# Shaping a Helical Minibinder Against a Bacterial Thioredoxin Domain

A tryptophan, set in a loop just ahead of two closely spaced cysteines, was the most distinctive residue of the binding site. It belonged to the target, a bacterial thioredoxin domain-containing protein.

Target sequence: MKQEITKADAWLVVCLCADWCGTCKQYRQPFEALAAQFPQMRFVWLDVEDREDVAGDLDIETFPSILVAQGEQARFLGPVLPQSGVLARMLQSLPTDAAARPADVLEAQDLLQRLLRADDLQDVLR

Starting binder sequence: MSEEEEEELEKKIEAVKEKRRARWKAIREIFETAWDKFMELRKEAGGGLDDEEDELLEQARDKIMQKMYKFQRAQFKALKKELKKKAQ

Structure prediction before any mutation:
Amino acid sequence: MKQEITKADAWLVVCLCADWCGTCKQYRQPFEALAAQFPQMRFVWLDVEDREDVAGDLDIETFPSILVAQGEQARFLGPVLPQSGVLARMLQSLPTDAAARPADVLEAQDLLQRLLRADDLQDVLR
Amino acid sequence: MSEEEEEELEKKIEAVKEKRRARWKAIREIFETAWDKFMELRKEAGGGLDDEEDELLEQARDKIMQKMYKFQRAQFKALKKELKKKAQ
């Protein structure tokens, strides 16, 4: 069953990937395992070439990249090394760091708005 | 800029975007085919018995693919900027 999460309290974690990216393919299973550790958060796998309608003109320098958002506020956007444990530590700390924001807040907010408007995104575990 | 001029600009940008997608796909397929053949011949020559070497090759492939992706995106951004400049 899908778990309904209110807009204001919802945590969203999106892996931005491309089909040709070997690092992304290796990260899929660790990303799913992480989703199981944070069942209260929604984890989404987004191929930026398959979903250009959502990714838009986003200029990703390194794949994979991660967007973390709470409600309508982007909290992080950038590359995360799959094997460093950085994402797990970030997800543990962001709920208590109310000031954390991406370096390019406008780009992250634009991406987030397109993500929130999409009605066909599926959680990686659900 | 008039509504007709804006519509024409958007049409040109979409055409450039579509050509870019097709070219990027073609470049990617050429590279992937060549890479697969390289790995096949390396295996036939007795390669692939060293996990460290295989990992380094996978990292190198990934770095090349990401650089090629980045370059084609930068070229598209430059062309889009030029189209907007010419429309004014």

The 88-residue minibinder laid two helices against the target's Trp20 and Phe63 and the acidic surface nearby. Each trial added mutations to the current lead, the best design up to that point. All structures, and every gain, loss or tie in binding, were computed rather than measured.

## Trial 1

The binder received Arg21→Phe and Trp24→Asn in helix 1, and Tyr69→Arg and Lys77→Glu in helix 2. Arg21 and Lys77 had formed salt bridges with target Glu52 and Asp59, respectively, while both aromatic residues had rested against target Trp20.

In the predictions, the change seemed to hurt badly. No reliable binding arrangement emerged, plausibly because two rings and two favorable charges disappeared together.

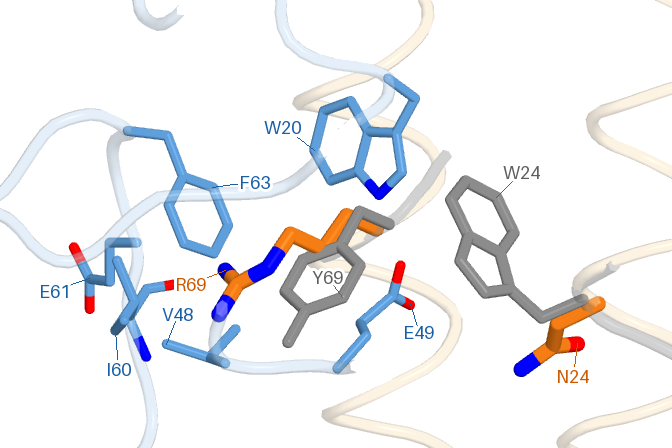
Tyr69→Arg and Trp24→Asn are overlaid on the earlier pose near target Trp20, Glu49 and Phe63, with old side chains gray, new ones orange and target residues blue. Throughout, dashed lines are the polar contacts of just the one model drawn; the text follows the consensus of the predictions, so the two can differ.

## Trial 2

Arg21→Ile replaced the binder's partner for target Glu52, and Arg73→Tyr replaced a helix 2 residue that had grazed target Gly56, Asp57 and Leu58.

In the computational screen, the pair was predicted to weaken binding. Tyr73 hydrogen-bonded to the backbone of target Leu58, but Ile21 hardly reached Glu52. A hydrocarbon probably made a poor neighbor for that carboxylate.

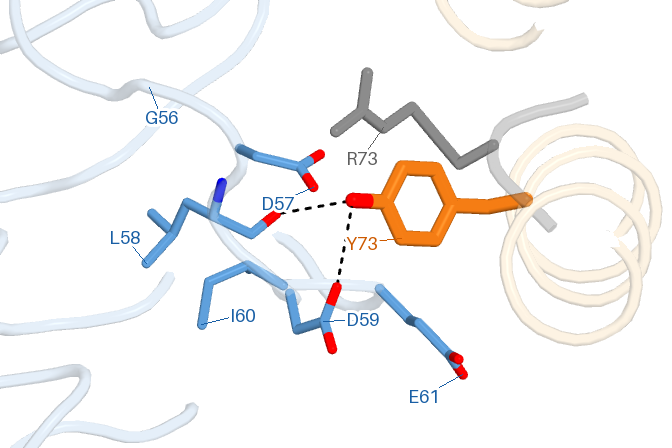
Arg73→Tyr is shown beside the target loop from Gly56 to Glu61.

## Trial 3

Arg28→Ala in helix 1 accompanied Asp62→Thr in helix 2. Arg28 had leaned on target Trp20, and Asp62 had hydrogen-bonded to target Thr23 and the Gly22 backbone.

The modelled binder was likely looser than the current lead. Ala28 made no lasting contact and Thr62 only brushed Thr23, while other polar contacts shifted. Aspartate is well suited to accepting hydrogen bonds at the start of a helix, so its loss may have contributed.

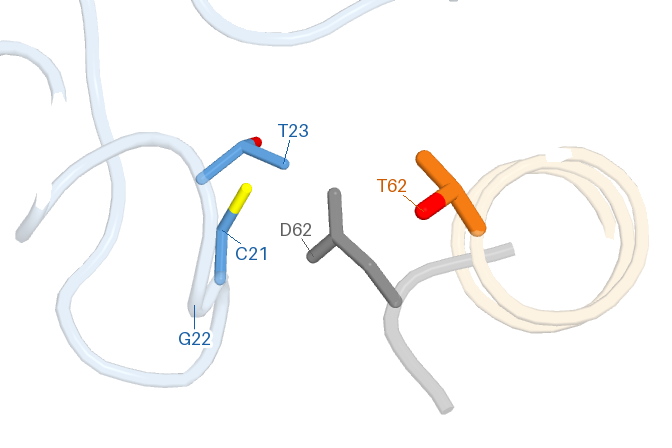
Asp62→Thr is shown with target Cys21, Gly22 and Thr23.

## Trial 4

Arg28→Tyr and Asp62→Arg revisited the binder positions that had touched target Trp20 and target Gly22 and Thr23, respectively.

The prediction marked this as probably a much worse binder. It could not be placed with confidence, perhaps because a long cation could not replace aspartate as a hydrogen-bond acceptor, although the tyrosine may also have interfered.

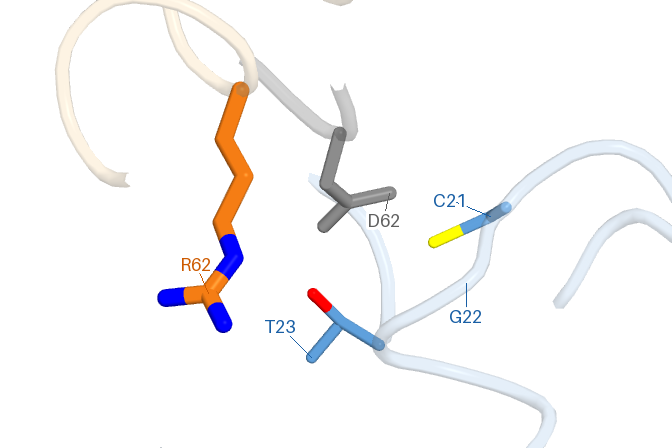
Asp62→Arg is shown near target Cys21, Gly22 and Thr23.

## Trial 5

Lys17→Tyr altered a helix 1 residue with no stable partner, while Arg61→His altered a helix 2 residue that had hydrogen-bonded to the backbone of target Trp20.

The change seemed to hurt predicted binding. Tyr17 found no partner either, and His61 only skimmed Trp20, probably lacking arginine's reach. Some contacts formed elsewhere, but binder Gln66 lost its hydrogen bond to the backbone of target Phe63.

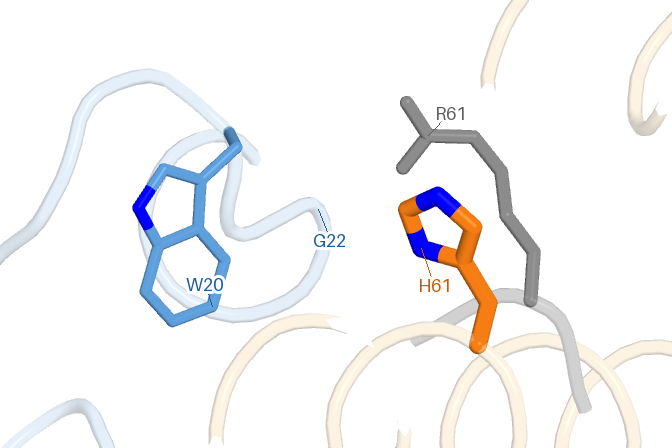
Arg61→His is shown with target Trp20 and Gly22.

## Trial 6

This trial combined Arg28→Glu, Tyr69→Asp, Lys70→Ile and Lys80→Asp. Binder Arg28 and Tyr69 had contacted target Trp20, Lys70 had grazed target Glu61, and Lys80 had paired with target Asp57.

The screen predicted far weaker binding, and no dependable complex resulted. Removing three positive charges while adding three negative ones probably set the binder against the site's own acidity.

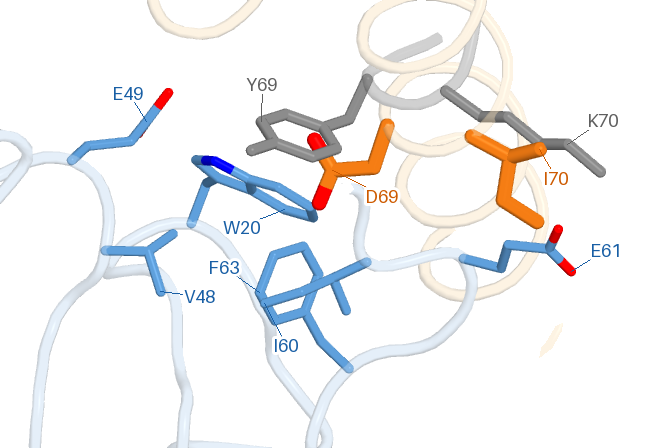
Tyr69→Asp and Lys70→Ile are overlaid on the earlier pose near target Trp20, Glu49, Glu61 and Phe63.

## Trial 7

Arg21→Gln and Glu32→Arg both lay in helix 1. Arg21 had formed a salt bridge with target Glu52, and Glu32 had lightly touched target Trp20.

Computed binding was likely on par with the current lead, which was kept. Gln21 hydrogen-bonded to Glu52, suggesting that a neutral polar group could serve there. Elsewhere, binder Arg28 and Arg73 gained salt bridges while Trp24 slipped off target Trp20, so gains and losses may have cancelled.

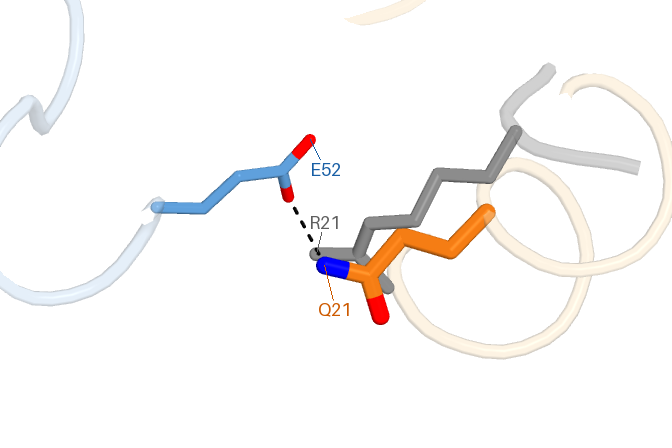
Arg21→Gln is shown opposite target Glu52.

## Trial 8

The mutations were Lys17→Arg, Glu58→Gln, Arg61→Met and Lys77→Tyr. The first two positions had lacked steady partners, Arg61 had bonded to the backbone of target Trp20, and Lys77 had paired with target Asp59.

By prediction, this was probably a worse binder. Gln58 reached target Gly22, and Tyr77 met target Gly56 and Asp57. However, Met61 lost contact, and the salt bridges from binder positions 77 and 80 disappeared, which may have outweighed the new packing.

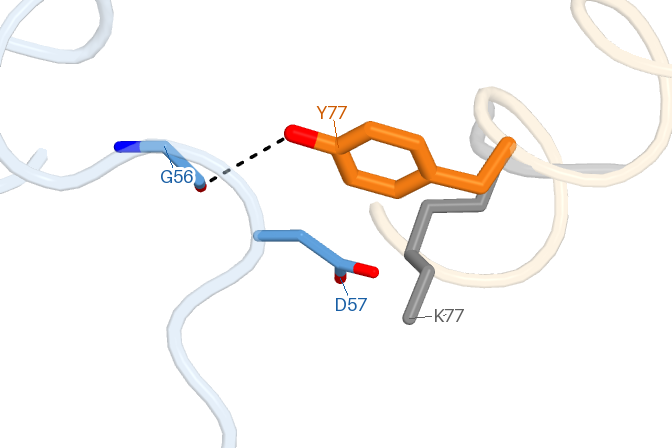
Lys77→Tyr is shown near target Gly56 and Asp57, with the old binder overlaid on the new pose.

## Trial 9

Arg28→Asn came with Gln66→Ile, Arg73→Tyr and Lys77→His. Gln66, in helix 2, had nestled against target Trp20 and Phe63. Arg28 had also touched Trp20, while Arg73 and Lys77 had faced the target's acidic loop around Asp57 and Asp59.

The change seemed to hurt severely in the model. Without a trustworthy structure, the cause remained unclear, though the loss of three cations was a plausible contributor.

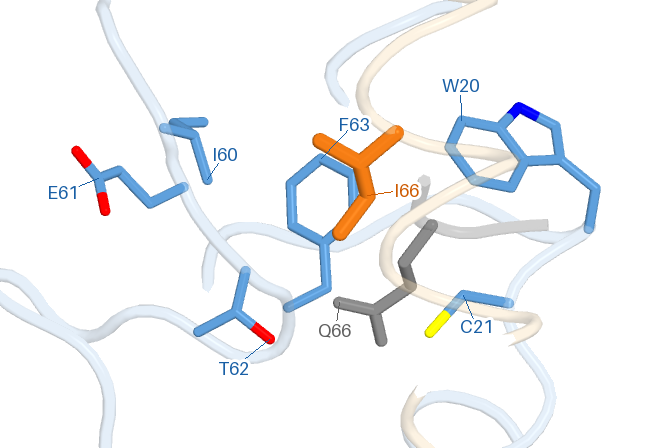
Gln66→Ile is shown among target Trp20, Thr62 and Phe63.

## Trial 10

The binder received Arg21→Tyr, Tyr69→Thr and Arg73→Gln. Arg21 had paired with target Glu52, Tyr69 had spanned target Trp20, Glu49 and Phe63, and Arg73 had skirted the acidic loop.

In the screen, these mutations were predicted to weaken binding greatly, and the binder's placement became uncertain. Every variant lacking Tyr69 had fared this way, suggesting that its ring mattered, although none had changed it alone.

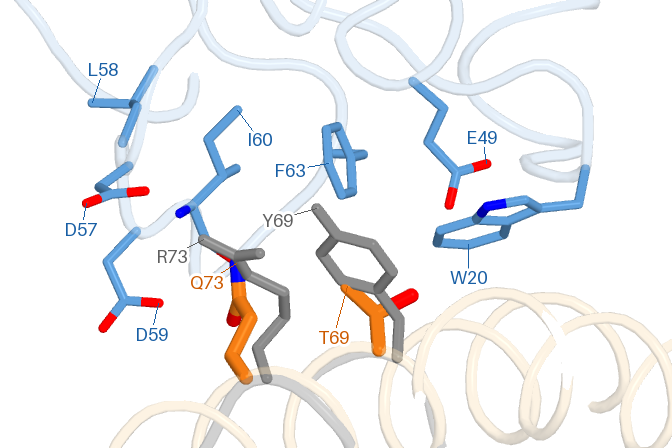
Tyr69→Thr and Arg73→Gln are overlaid on the earlier pose near target Trp20, Glu49, Asp57 and Phe63.

## Trial 11

Glu32→Ser and the loop mutation Asp50→Ser joined Lys70→Arg and Arg73→Met. Asp50 had made no stable contact, and Glu32, Lys70 and Arg73 had only brushed target Trp20, Glu61 and the Asp57 region, respectively.

The modelled binder was likely tighter than the current lead and replaced it. Arg70 formed salt bridges with target Asp59 and Glu61, Met73 settled against target Asp57, and neither serine engaged the target. Binder Arg28 gained a bridge to target Glu49, while Lys77 lost its bridge to Asp59. Arginine's broad charged group may have suited the paired acids, but its share was not isolated.

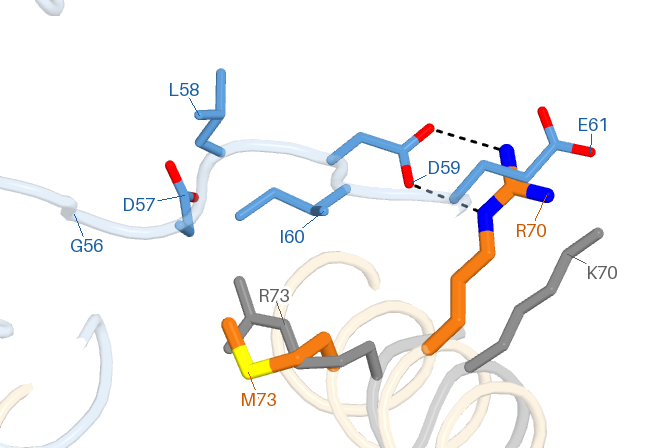
Lys70→Arg and Arg73→Met are shown along target Asp57, Asp59 and Glu61.

## Trial 12

Arg21→Lys changed the binder's partner for target Glu52. Gln66→Tyr changed the residue that had lain against target Trp20 and Phe63 and bonded to the latter's backbone.

The calculation indicated a probably much worse binder. Lys21 kept the salt bridge, and Tyr66 hydrogen-bonded to the target backbone from Ile60 to Thr62, while binder Arg70 lost its bridge to target Glu61. These contacts did not explain so large a decline.

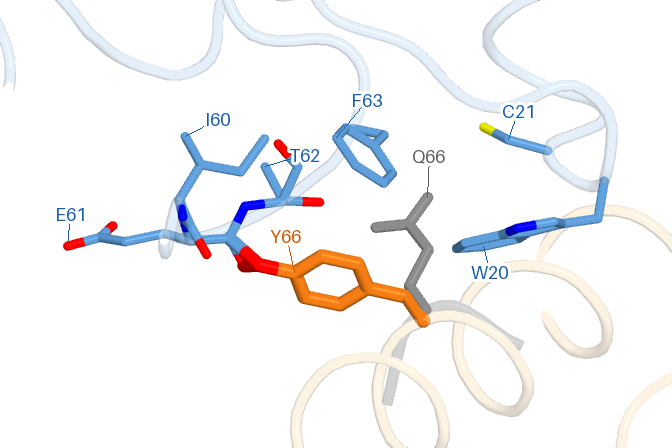
Gln66→Tyr is shown with target Trp20 and the segment from Ile60 to Phe63.

## Trial 13

Met73→Pro and Phe76→Met replaced two helix 2 residues that had rested on target Asp57.

The change seemed to hurt predicted binding sharply. Pro73 scarcely reached target Asp59, Met76 had no lasting contact, and binder Lys77 no longer pressed against Asp57. Proline lacks the backbone hydrogen needed within a helix and may have distorted this segment.

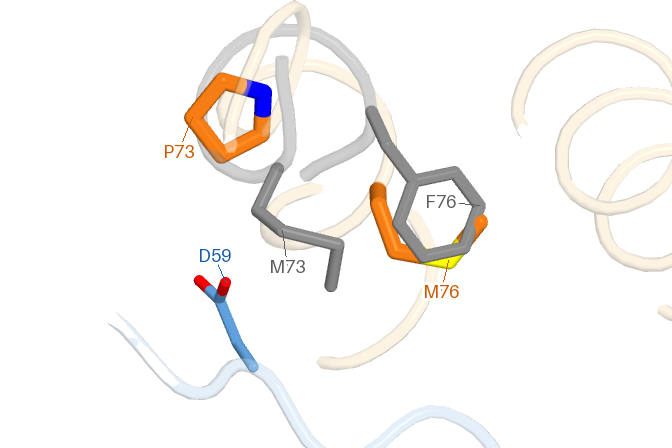
Met73→Pro and Phe76→Met are shown near target Asp59, with the old binder overlaid on the new pose.

## Trial 14

Gln66→Met was paired with Lys77→Arg. Gln66 had contacted target Trp20 and Phe63, while Lys77 had leaned on target Asp57 and bonded to its backbone.

In the screen, the pair was predicted to strengthen binding, and the variant became the current lead. Met66 fitted against target Trp20, Glu61, Thr62 and Phe63. Arg77 kept the Asp57 contacts and added a salt bridge to target Asp59, although binder Arg70 lost its bridge to Glu61. Flexible methionine may have fitted where branched isoleucine and bulky tyrosine had not, but either mutation could have supplied the gain.

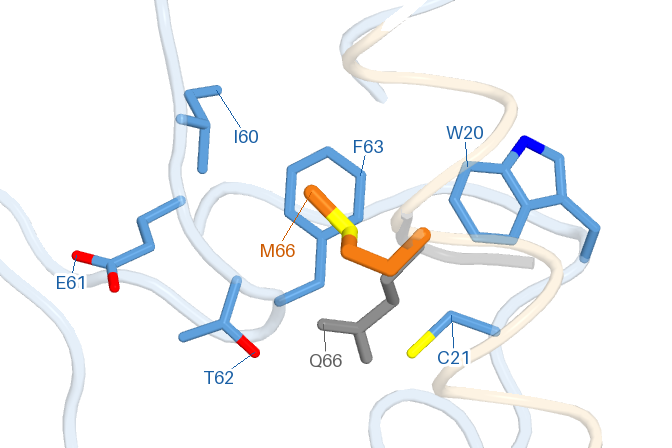
Gln66→Met is shown among target Trp20, Glu61, Thr62 and Phe63.

## Trial 15

The mutations were Glu3→Pro, near the start of helix 1, Arg28→Lys and Glu58→Met. Neither glutamate had held a steady contact, whereas Arg28 had touched target Trp20 and paired with target Glu49.

By prediction, this was probably a better binder, and it became the current lead. Pro3 stayed clear of the target, and Lys28 retained only the salt bridge. Met58 covered target Gly22, Thr23 and Gln26, and binder Glu55 gained a hydrogen bond to Gln26. This wider interface was a plausible source of the improvement.

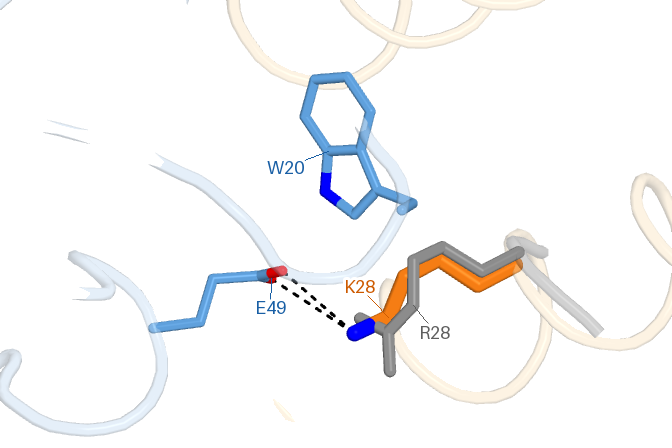
Arg28→Lys is shown beside target Trp20 and Glu49.

## Trial 16

The binder received Arg20→Trp, Lys28→Gln, Met58→Leu and Arg77→Glu. The three basic residues had paired with target Glu52, Glu49 and Asp59, respectively, and Met58 had covered target Gly22, Thr23 and Gln26.

The modelled binder was likely far looser than the current lead. All three positions lost their salt bridges, and the leucine missed Thr23. Binder Met73 and Phe76 also left target Asp57, consistent with repulsion between Glu77 and the acidic loop.

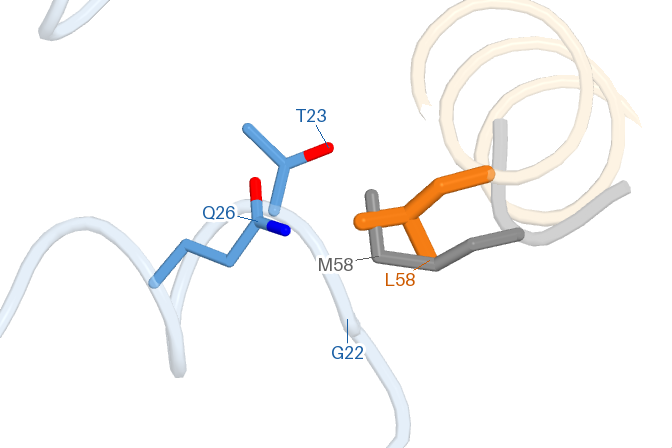
Met58→Leu is shown with target Gly22, Thr23 and Gln26.

## Trial 17

Lys17→Arg accompanied Met58→Arg, Met66→Tyr and Arg77→Gln. Lys17 had grazed target Glu52, Met58 had covered the target's Gly22 region, Met66 had met target Trp20, Thr62 and Phe63, and Arg77 had engaged target Asp57 and Asp59.

The prediction marked this as probably a far worse binder. Arg17 paired with Asp57, Arg58 bonded to target Gln26, and Tyr66 again bonded to the target backbone. These polar contacts apparently could not offset the packing lost at binder position 58 and the salt bridge lost at 77.

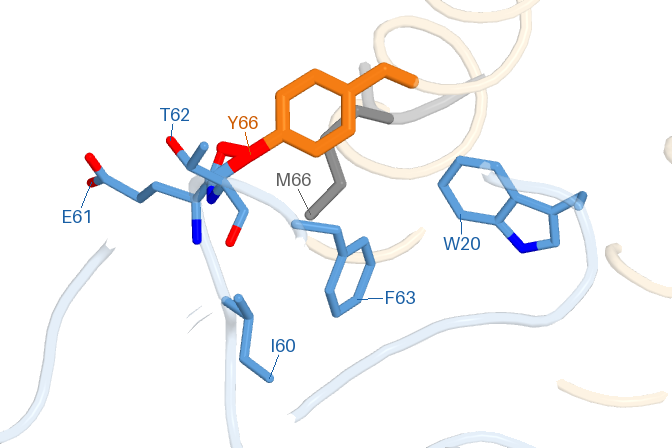
Met66→Tyr is shown among target Trp20, Glu61, Thr62 and Phe63.

## The final design and the target's preferences

The best design came from trial 15 and was predicted to bind far better than the start. It carried Glu3→Pro, Arg28→Lys, Glu32→Ser, Asp50→Ser, Glu58→Met, Gln66→Met, Lys70→Arg, Arg73→Met and Lys77→Arg.

Final binder sequence: MSPEEEEELEKKIEAVKEKRRARWKAIKEIFSTAWDKFMELRKEAGGGLSDEEDELLMQARDKIMMKMYRFQMAQFRALKKELKKKAQ

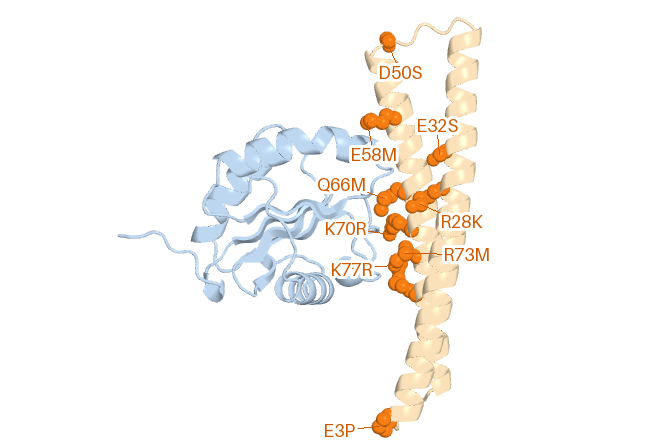
The whole final complex is shown with the target pale blue, the binder pale orange and side chains that differ from the start as orange spheres.

Because mutations always came in groups, preferences at single positions remained inferences. The predictions favored a hydrophobic center around target Trp20 and Phe63, with aromatic rings at binder positions 24 and 69 and methionines at 65 and 66. Beside it, they favored binder Arg61 and Asp62 for hydrogen bonds to the target backbone, and Met58 to cover the adjoining target helix.

Around that center, the predictions favored positive charge. Binder positions 20 and 21 faced target Glu52, with glutamine apparently tolerated at 21, and position 28 faced target Glu49. Binder Arg70, Arg77 and Lys80 met the acidic loop, while Met73 and Phe76 rested against its Asp57.

The predictions disfavored variants that aimed new acids at this surface, removed binder Tyr69, Arg61 or Asp62, put tyrosine at 66, or placed proline within helix 2. Extra hydrogen bonds did not by themselves signal tighter predicted binding, and the favored designs combined close packing with complementary charge.